How can a small protein grip a surface where exposed hydrocarbon is interspersed with polar amides and bare backbone? Covering nonpolar groups pays, but polar groups stripped of water need new partners. That is the problem at this site on a transcriptional repressor from Oscillospiraceae.

The target sequence: MQPTGITKNSKQRSAILLLLQNTKRHPTADWIYAEVRKELPNISLGTVYRNLAYLTEQGLIQRLDVGEGMDRFDGNVAPHYHLFCEHCKRLLDLDLPYNAELNKKAGTAYSGRILWHSLVFHGICHICSKSEKEKE

The starting binder, a helical miniprotein of 69 residues: GETPEERWARDAKEFFLELIVISEGLSPEKKAKVDALRREARIVVRNPGPLPPAYARLRELLEAARALQ

Here is the predicted structure of the unmutated complex.
């Protein structure tokens, strides 16, 4: 079977998608650009942005807004939660089960339709927390 | 292993990849219908509830998309 995406832009999209599938990072577009250029040195940053927008619209990746002025991107499209570390500024997956009941509770507090939600917790990651304990 | 949540993410991506294939070559009117099915699927993926009914719903959406070919 011929895979989709063998058109002129398919290699670029495949490289970006594969990169995001193989990382637990929540990278910015600039980080993705630097990594993809290792295999596709002629790719422009503009092309990276266009492919990220396309992949997001198609449902293949997620765009995450964590309030630092630059979007982060996530290859995991299933619902899950994140921790933003106030010390090192990394965005990390939380092993906290998605709480679908919060959507239902929100629906009792609003007369429209609640479709889904997302959460970003702010705190101190394990690595940064361990470093502070070692100073004591 | 792969957790049920990780499998759900992988299976959802395969579903969206297939919608891209189905949409190729369709008339603009039928592409708009695939777009509507994609939007509904994105909601299912982000708020699935129990997984067996969520998979059943995705299968229904895929069959509706295939019928447009």
């Amino acid at each position: 079977m011929q895979p989709t995406g063998i058109t002129k832009n398919s290699k670029q999209r495949s490289a970006i998608l594969l990169l995001l599938q193989n990382t637990k990072r929540h990278p910015t577009a600039d980080w993705i650009y630097a990594e993809v250029r290792k295999e596709l040195p002629n790719i422009s940053l503009g092309t990276v942005y266009r492919n990220l927008a396309y992949l997001t619209e198609q449902g293949l990746i997620q765009r995450l807004d964590v309030g630092e002025g630059m979007d982060r991107f996530d290859g995991n499209v299933a619902p899950h939660y994140h921790l933003f570390c106030e010390h090192c500024k990394r965005l990390l997956d939380l092993d906290l089960p998605y709480n679908a009941e919060l959507n239902k509770k929100a629906g009792t507090a609003y007369s429209g339709r609640i479709l889904w939600h997302s959460l970003v917790f702010h705190g101190i990651c394990h690595i940064c927390s361990k470093s502070e304990k070692e100073k004591e | 292993g792969e957790t049920p949540e990780e499998r759900w993410a992988r299976d959802a991506k395969e579903f969206f990849l297939e919608l891209i294939v189905i949409s190729e070559g369709l008339s603009p009117e039928k592409k708009a219908k695939v777009d509507a099915l994609r939007r509904e699927a994105r909601i299912v993926v982000r708020n699935p509830g129990p997984l067996p009914p969520a998979y059943a719903r995705l299968r229904e959406l895929l069959e509706a998309a295939r019928a447009l070919q």

Nothing here is measured; every structure and outcome is computed. All replacements are in the binder, and each variant is built on and compared with the best design so far, the baseline.

Should we prioritize A9K+L17R+R42D, where A9 grazes the target's N76 to A78, L17 rests on its L60 and R42 on its G59? No, predicted binding falls sharply. No reliable bound arrangement emerges. Putting charge against a leucine may be costly, but the three replacements cannot be separated.

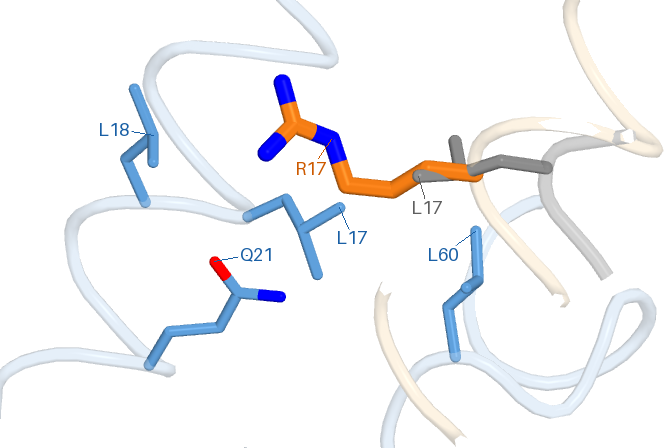
L17R, with the old side chain gray, the new one orange, and target L17, L18, Q21 and L60 blue. Here and below, any dashes link polar atoms that lie close in one sampled model; only those that persist from model to model count as bonds in the text.

Is F16H+P48L expected to increase affinity, given that F16 covers target Q58, G59 and L60, and P48 meets target P79? No, a large decrease is expected. The binder cannot be placed with confidence, perhaps because it gives up both a nonpolar ring and a loop-stiffening proline.

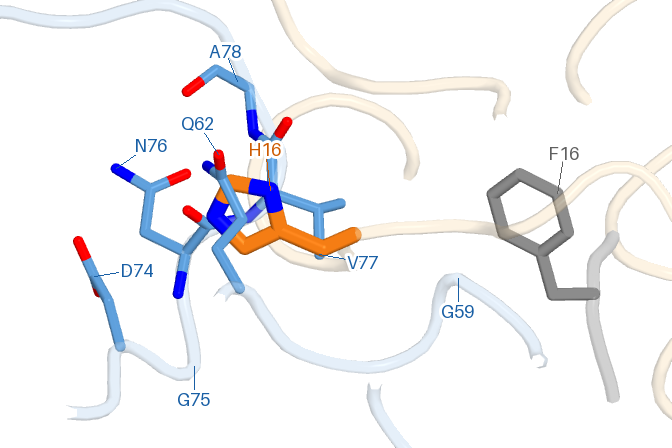
F16H, overlaid on the baseline's pose, near target G59, Q62 and V77.

Judge V21E+R42I, where V21 lies against target T4 and R42 against target G59: does predicted binding drop? No, it climbs, and this variant becomes the baseline. E21 only brushes target T4 and G5, while I42 keeps the G59 contact. Isoleucine may suit the bare surface of a glycine better than a flexible, charged arginine does, though either replacement could be responsible.

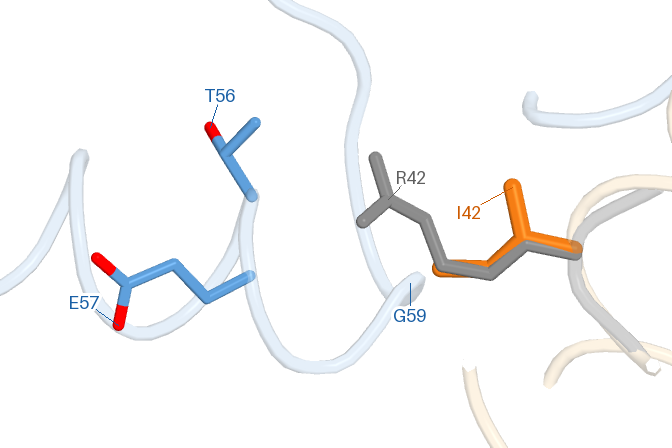
R42I beside target T56, E57 and G59.

Does A12Q+V45I show enhanced predicted affinity, when A12 skims target V77 and V45 sits against it? No, it is greatly diminished, and no dependable complex forms in the model. Both side chains grow beside the same valine, so crowding is a plausible cause.

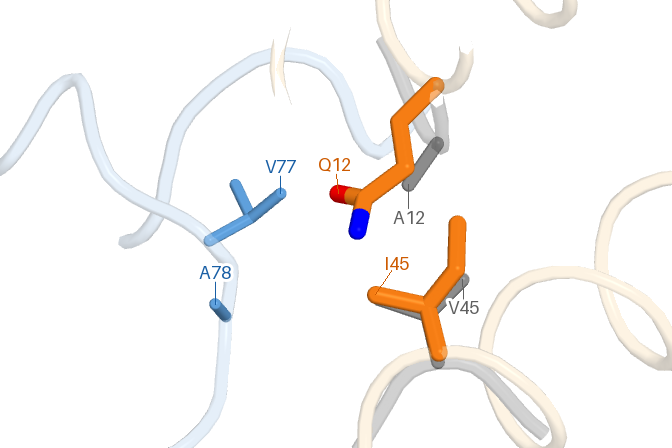
V45I and A12Q with target V77 and A78.

Rank P4E+K13R+Y55N against the baseline, where K13 lightly touches target Q21, L60, G75 and V77, and P4 and Y55 have no lasting target contact: which is predicted to bind more strongly? The variant, and it becomes the baseline. R13 settles against target Q21 and L60, and binder E5 gains a hydrogen bond to target N76. E4 and N55 stay off the interface, making arginine's broad, flat tip the likeliest contributor, although no variant isolates it.

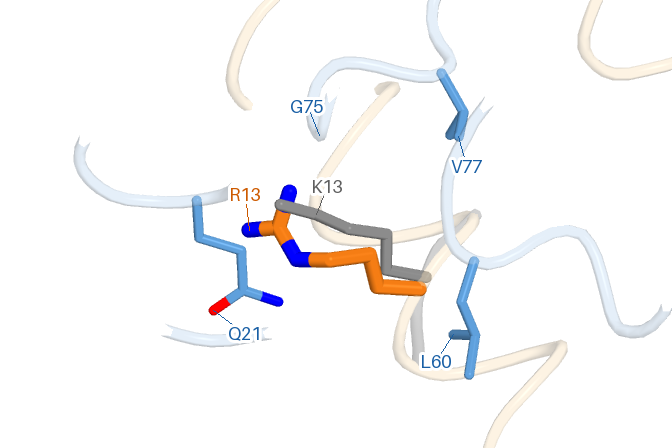
K13R among target Q21, L60, G75 and V77.

Will the modelled target be bound less tightly after E21N+R38H, given that E21 now rests on target G5, while R38 lies along target Q58 and hydrogen-bonds to it? Yes, less tightly, by prediction. N21 grazes target T4 and G5, and H38 bonds to both side chain and backbone of Q58. Contacts appear elsewhere, including a salt bridge from binder E6 to target K24, but binder F16 leaves Q58. Added polar contacts may not repay disturbed packing.

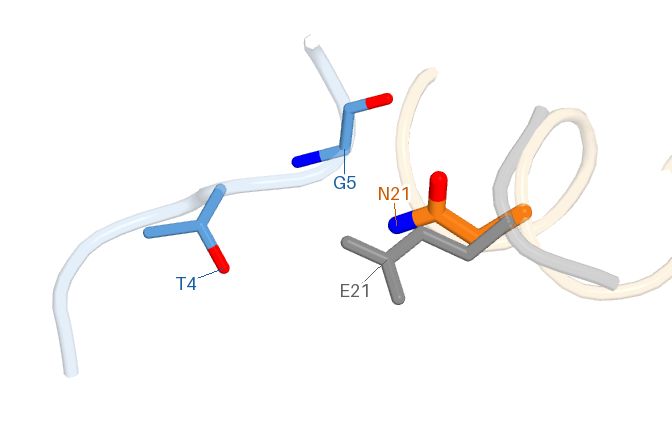
E21N beside target T4 and G5.

Should we prioritize A12G+E21D+R38H, where A12 skims target V77, E21 meets target G5 and R38 bonds to target Q58? No, predicted binding falls. G12 and D21 make no stable contact, while H38 lies on Q58 and bonds to its backbone. The same salt bridge appears, but binder F16 again leaves Q58, and binder R46 loses its backbone bond to target Y98. The shorter histidine may shift the fit in both variants, and glycine may loosen the first helix.

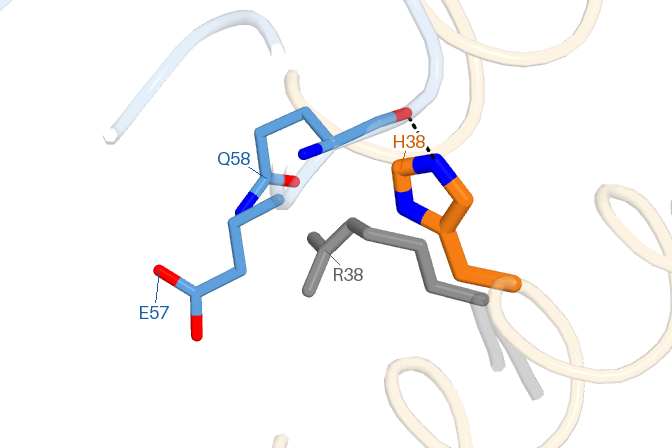
R38H with target E57 and Q58.

Is L17F+E21M+R46I expected to increase affinity, when L17 touches target I6 and L60, E21 touches target G5, and R46 lies on target W116 while its backbone bonds to target Y98? No, a steep decrease is expected, with no trustworthy placement. Phenylalanine may be too bulky, and isoleucine cannot stretch across a tryptophan ring as arginine can, but both explanations are conjecture.

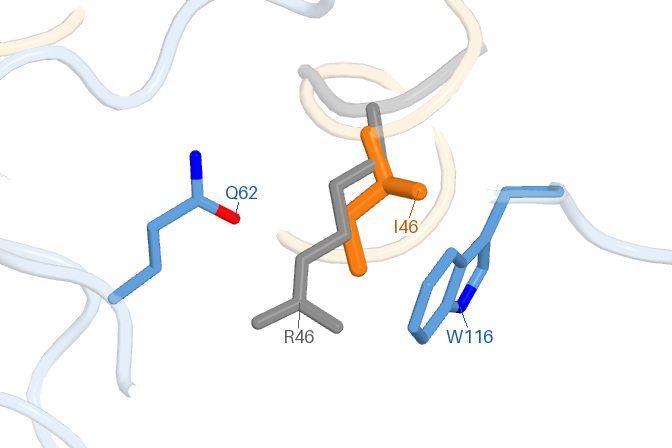
R46I, overlaid on the baseline's pose, with target Q62 and W116.

Judge E21A+R38Q+I43N, whose original residues meet target G5, Q58 and L115 respectively: does predicted binding drop? Yes, it drops heavily, and the bound geometry becomes uncertain. An amide is probably a poor substitute for isoleucine against a leucine, though losing the arginine may also matter.

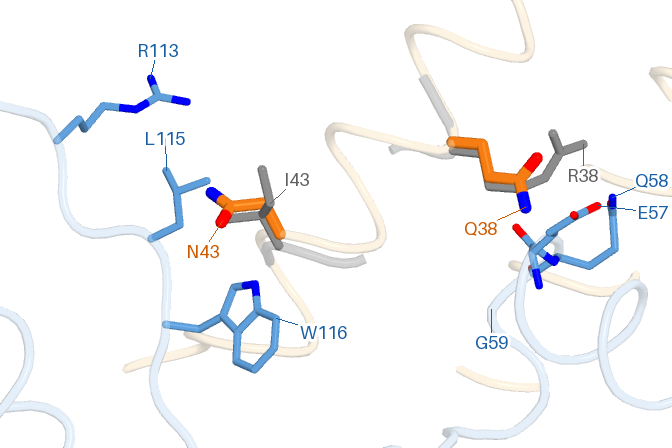
R38Q and I43N, overlaid on the baseline's pose, near target Q58, L115 and W116.

Does W8F+R13K+V44L show enhanced predicted affinity, where W8 covers target A78, R13 leans on target Q21 and L60, and V44 has no regular target partner? No, it is diminished. F8 and L44 make no sustained contact, and K13 only brushes the arginine's partners. Binder E5 loses target N76, and binder F16 loses target Q58. The smaller side chains at 8 and 13 seem to lack reach.

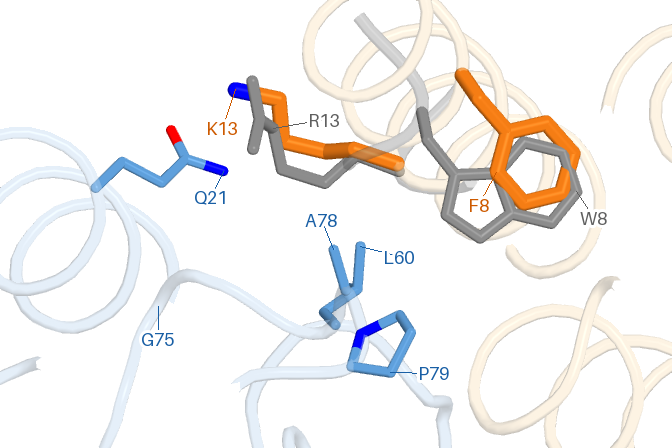
R13K and W8F with target Q21, L60 and A78.

Rank E21S+E24K against the baseline, where E21 rests on target G5 and E24 skirts target G5, I6 and T7: which is predicted to bind more strongly? Neither; they look about equivalent, so the baseline stays. Neither new residue holds a target contact. Tolerating even a charge reversal suggests that this end of the first helix contributes little.

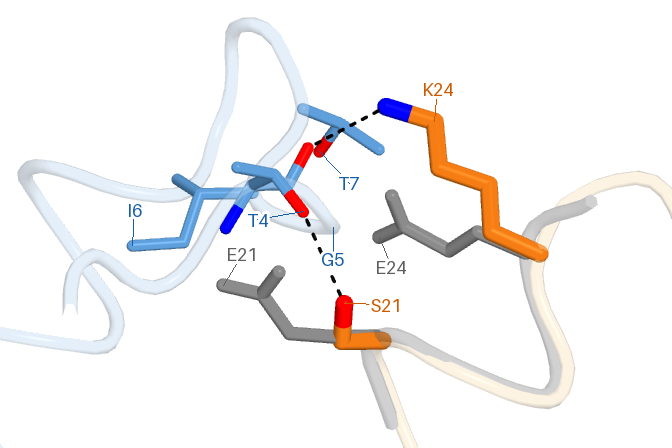
E21S and E24K beside target T4, G5, I6 and T7.

Will the modelled target be bound less tightly after R13F+E21R, given that R13 contacts target Q21 and L60, and E21 contacts target G5? Yes, a looser hold is predicted. F13 lies against target L17, Q21 and L60, and binder I20 also reaches L60, but R21 finds no steady partner and binder E5 loses its bond to target N76. Extra nonpolar contact apparently fails to offset what is lost.

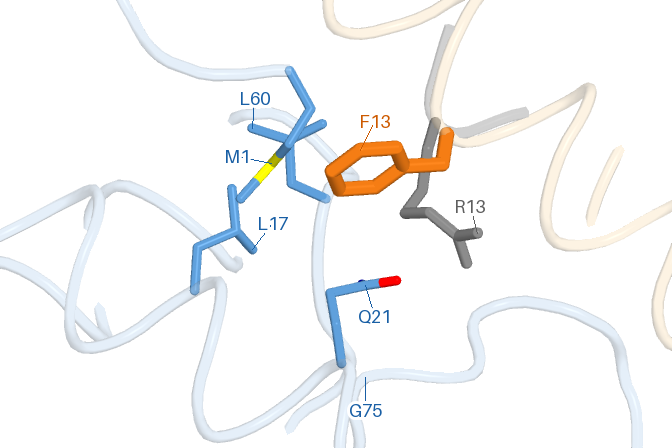
R13F among target L17, Q21 and L60.

Should we prioritize E5I+L17T+P48G, where E5 bonds to target N76, L17 touches target I6 and L60, and P48 meets target P79? No, predicted binding falls. I5 reaches P79, but T17 and G48 make only glancing contacts. Binder N47 trades its earlier hold on target N103 and W116 for backbone bonds to target Y98 and N103, and binder F16 leaves target Q58. Thinner hydrophobic cover and a floppier loop could both contribute.

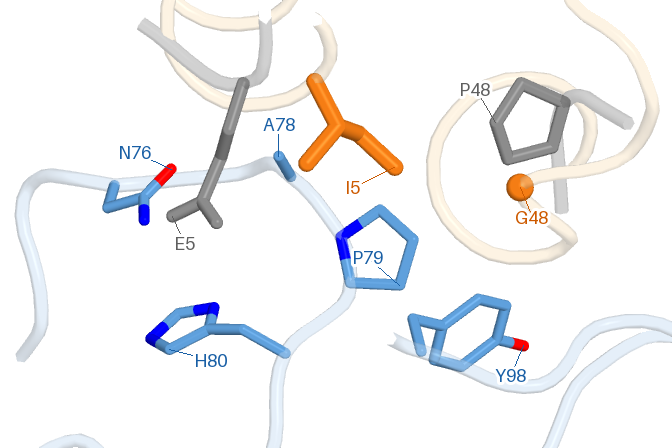
E5I and P48G near target N76, P79 and Y98.

Is W8V+F16Q expected to increase affinity, with W8 on target A78 and F16 across target Q58, G59 and L60? No, a large decrease is expected. V8 falls out of contact, Q16 retains only L60, and binder E5 loses target N76. Binder A9 now meets A78 and binder R38 bonds to the backbone of target E57, but these seem poor compensation for two broad aromatic surfaces.

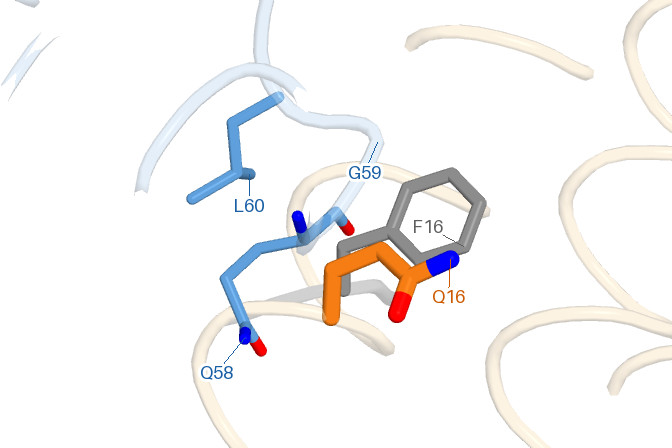
F16Q with target Q58, G59 and L60.

Judge R13F+F16K, where R13 leans on target Q21 and L60, and F16 spans target Q58 to L60: does predicted binding drop? Yes, drastically, leaving no credible docked structure. R13F stays docked when paired with E21R, so suspicion falls on the lysine, which would put charge where a nonpolar ring sits.

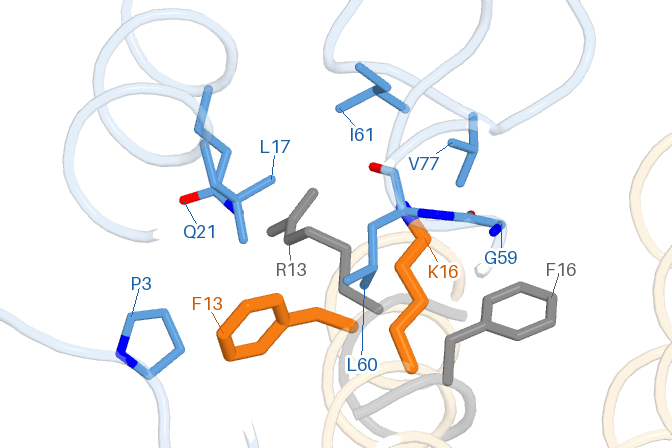
F16K and R13F, overlaid on the baseline's pose, near target Q21, G59 and L60.

Does I20K+I43F+R46Q show enhanced predicted affinity, when I20 touches target Q58, I43 touches target L115, and R46 engages target Y98 and W116? No, it is much diminished. The placement is too uncertain for contacts to explain why, although new charge, extra bulk and loss of the arginine are all candidates.

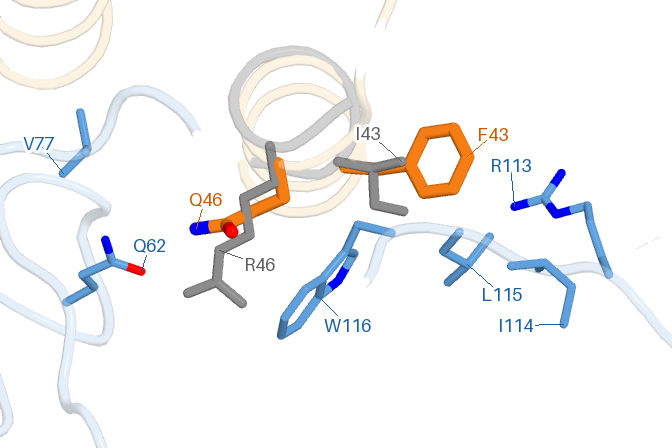
R46Q and I43F, overlaid on the baseline's pose, near target Q62, L115 and W116.

The best design overall carries P4E+K13R+V21E+R42I+Y55N. Its interface is modelled with confidence, and it is predicted to bind better than the starting binder.

Its sequence: GETEEERWARDAREFFLELIEISEGLSPEKKAKVDALRREAIIVVRNPGPLPPANARLRELLEAARALQ

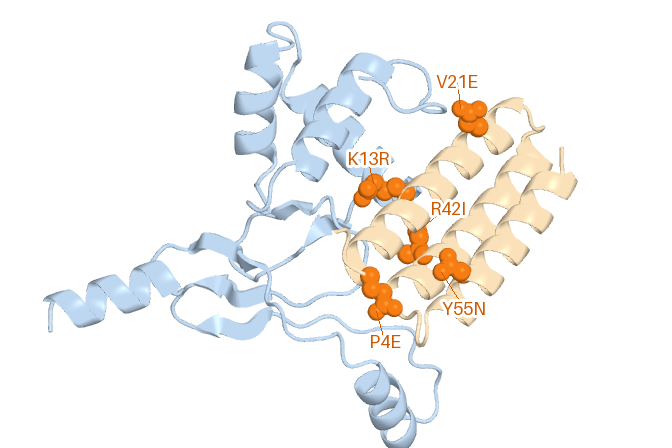
The final complex, with the target pale blue, the binder pale orange and side chains that differ from the start as orange spheres.

What, then, does this target want? Because replacements come in groups, the answer for each position is an inference. Around target Q58, G59 and L60, the predictions favor nonpolar cover from binder F16, L17, I20 and I42, flanked by long arginines: R13 against target Q21 and L60, and R38 bonded to target Q58. Along the target's N76 to P79 loop, they favor a hydrogen-bonding E5, a broad W8, compact A12 and V45, and a rigid P48 in the binder. Near target L115 and W116, they favor the binder's aliphatic I43, with R46 and N47 supplying both packing and hydrogen bonds.

Binder positions 21 and 24 look more forgiving. Elsewhere, the predictions argue against putting charged or polar groups into the nonpolar contacts, shrinking the aromatics or crowding target V77, even when a variant picks up other contacts in exchange.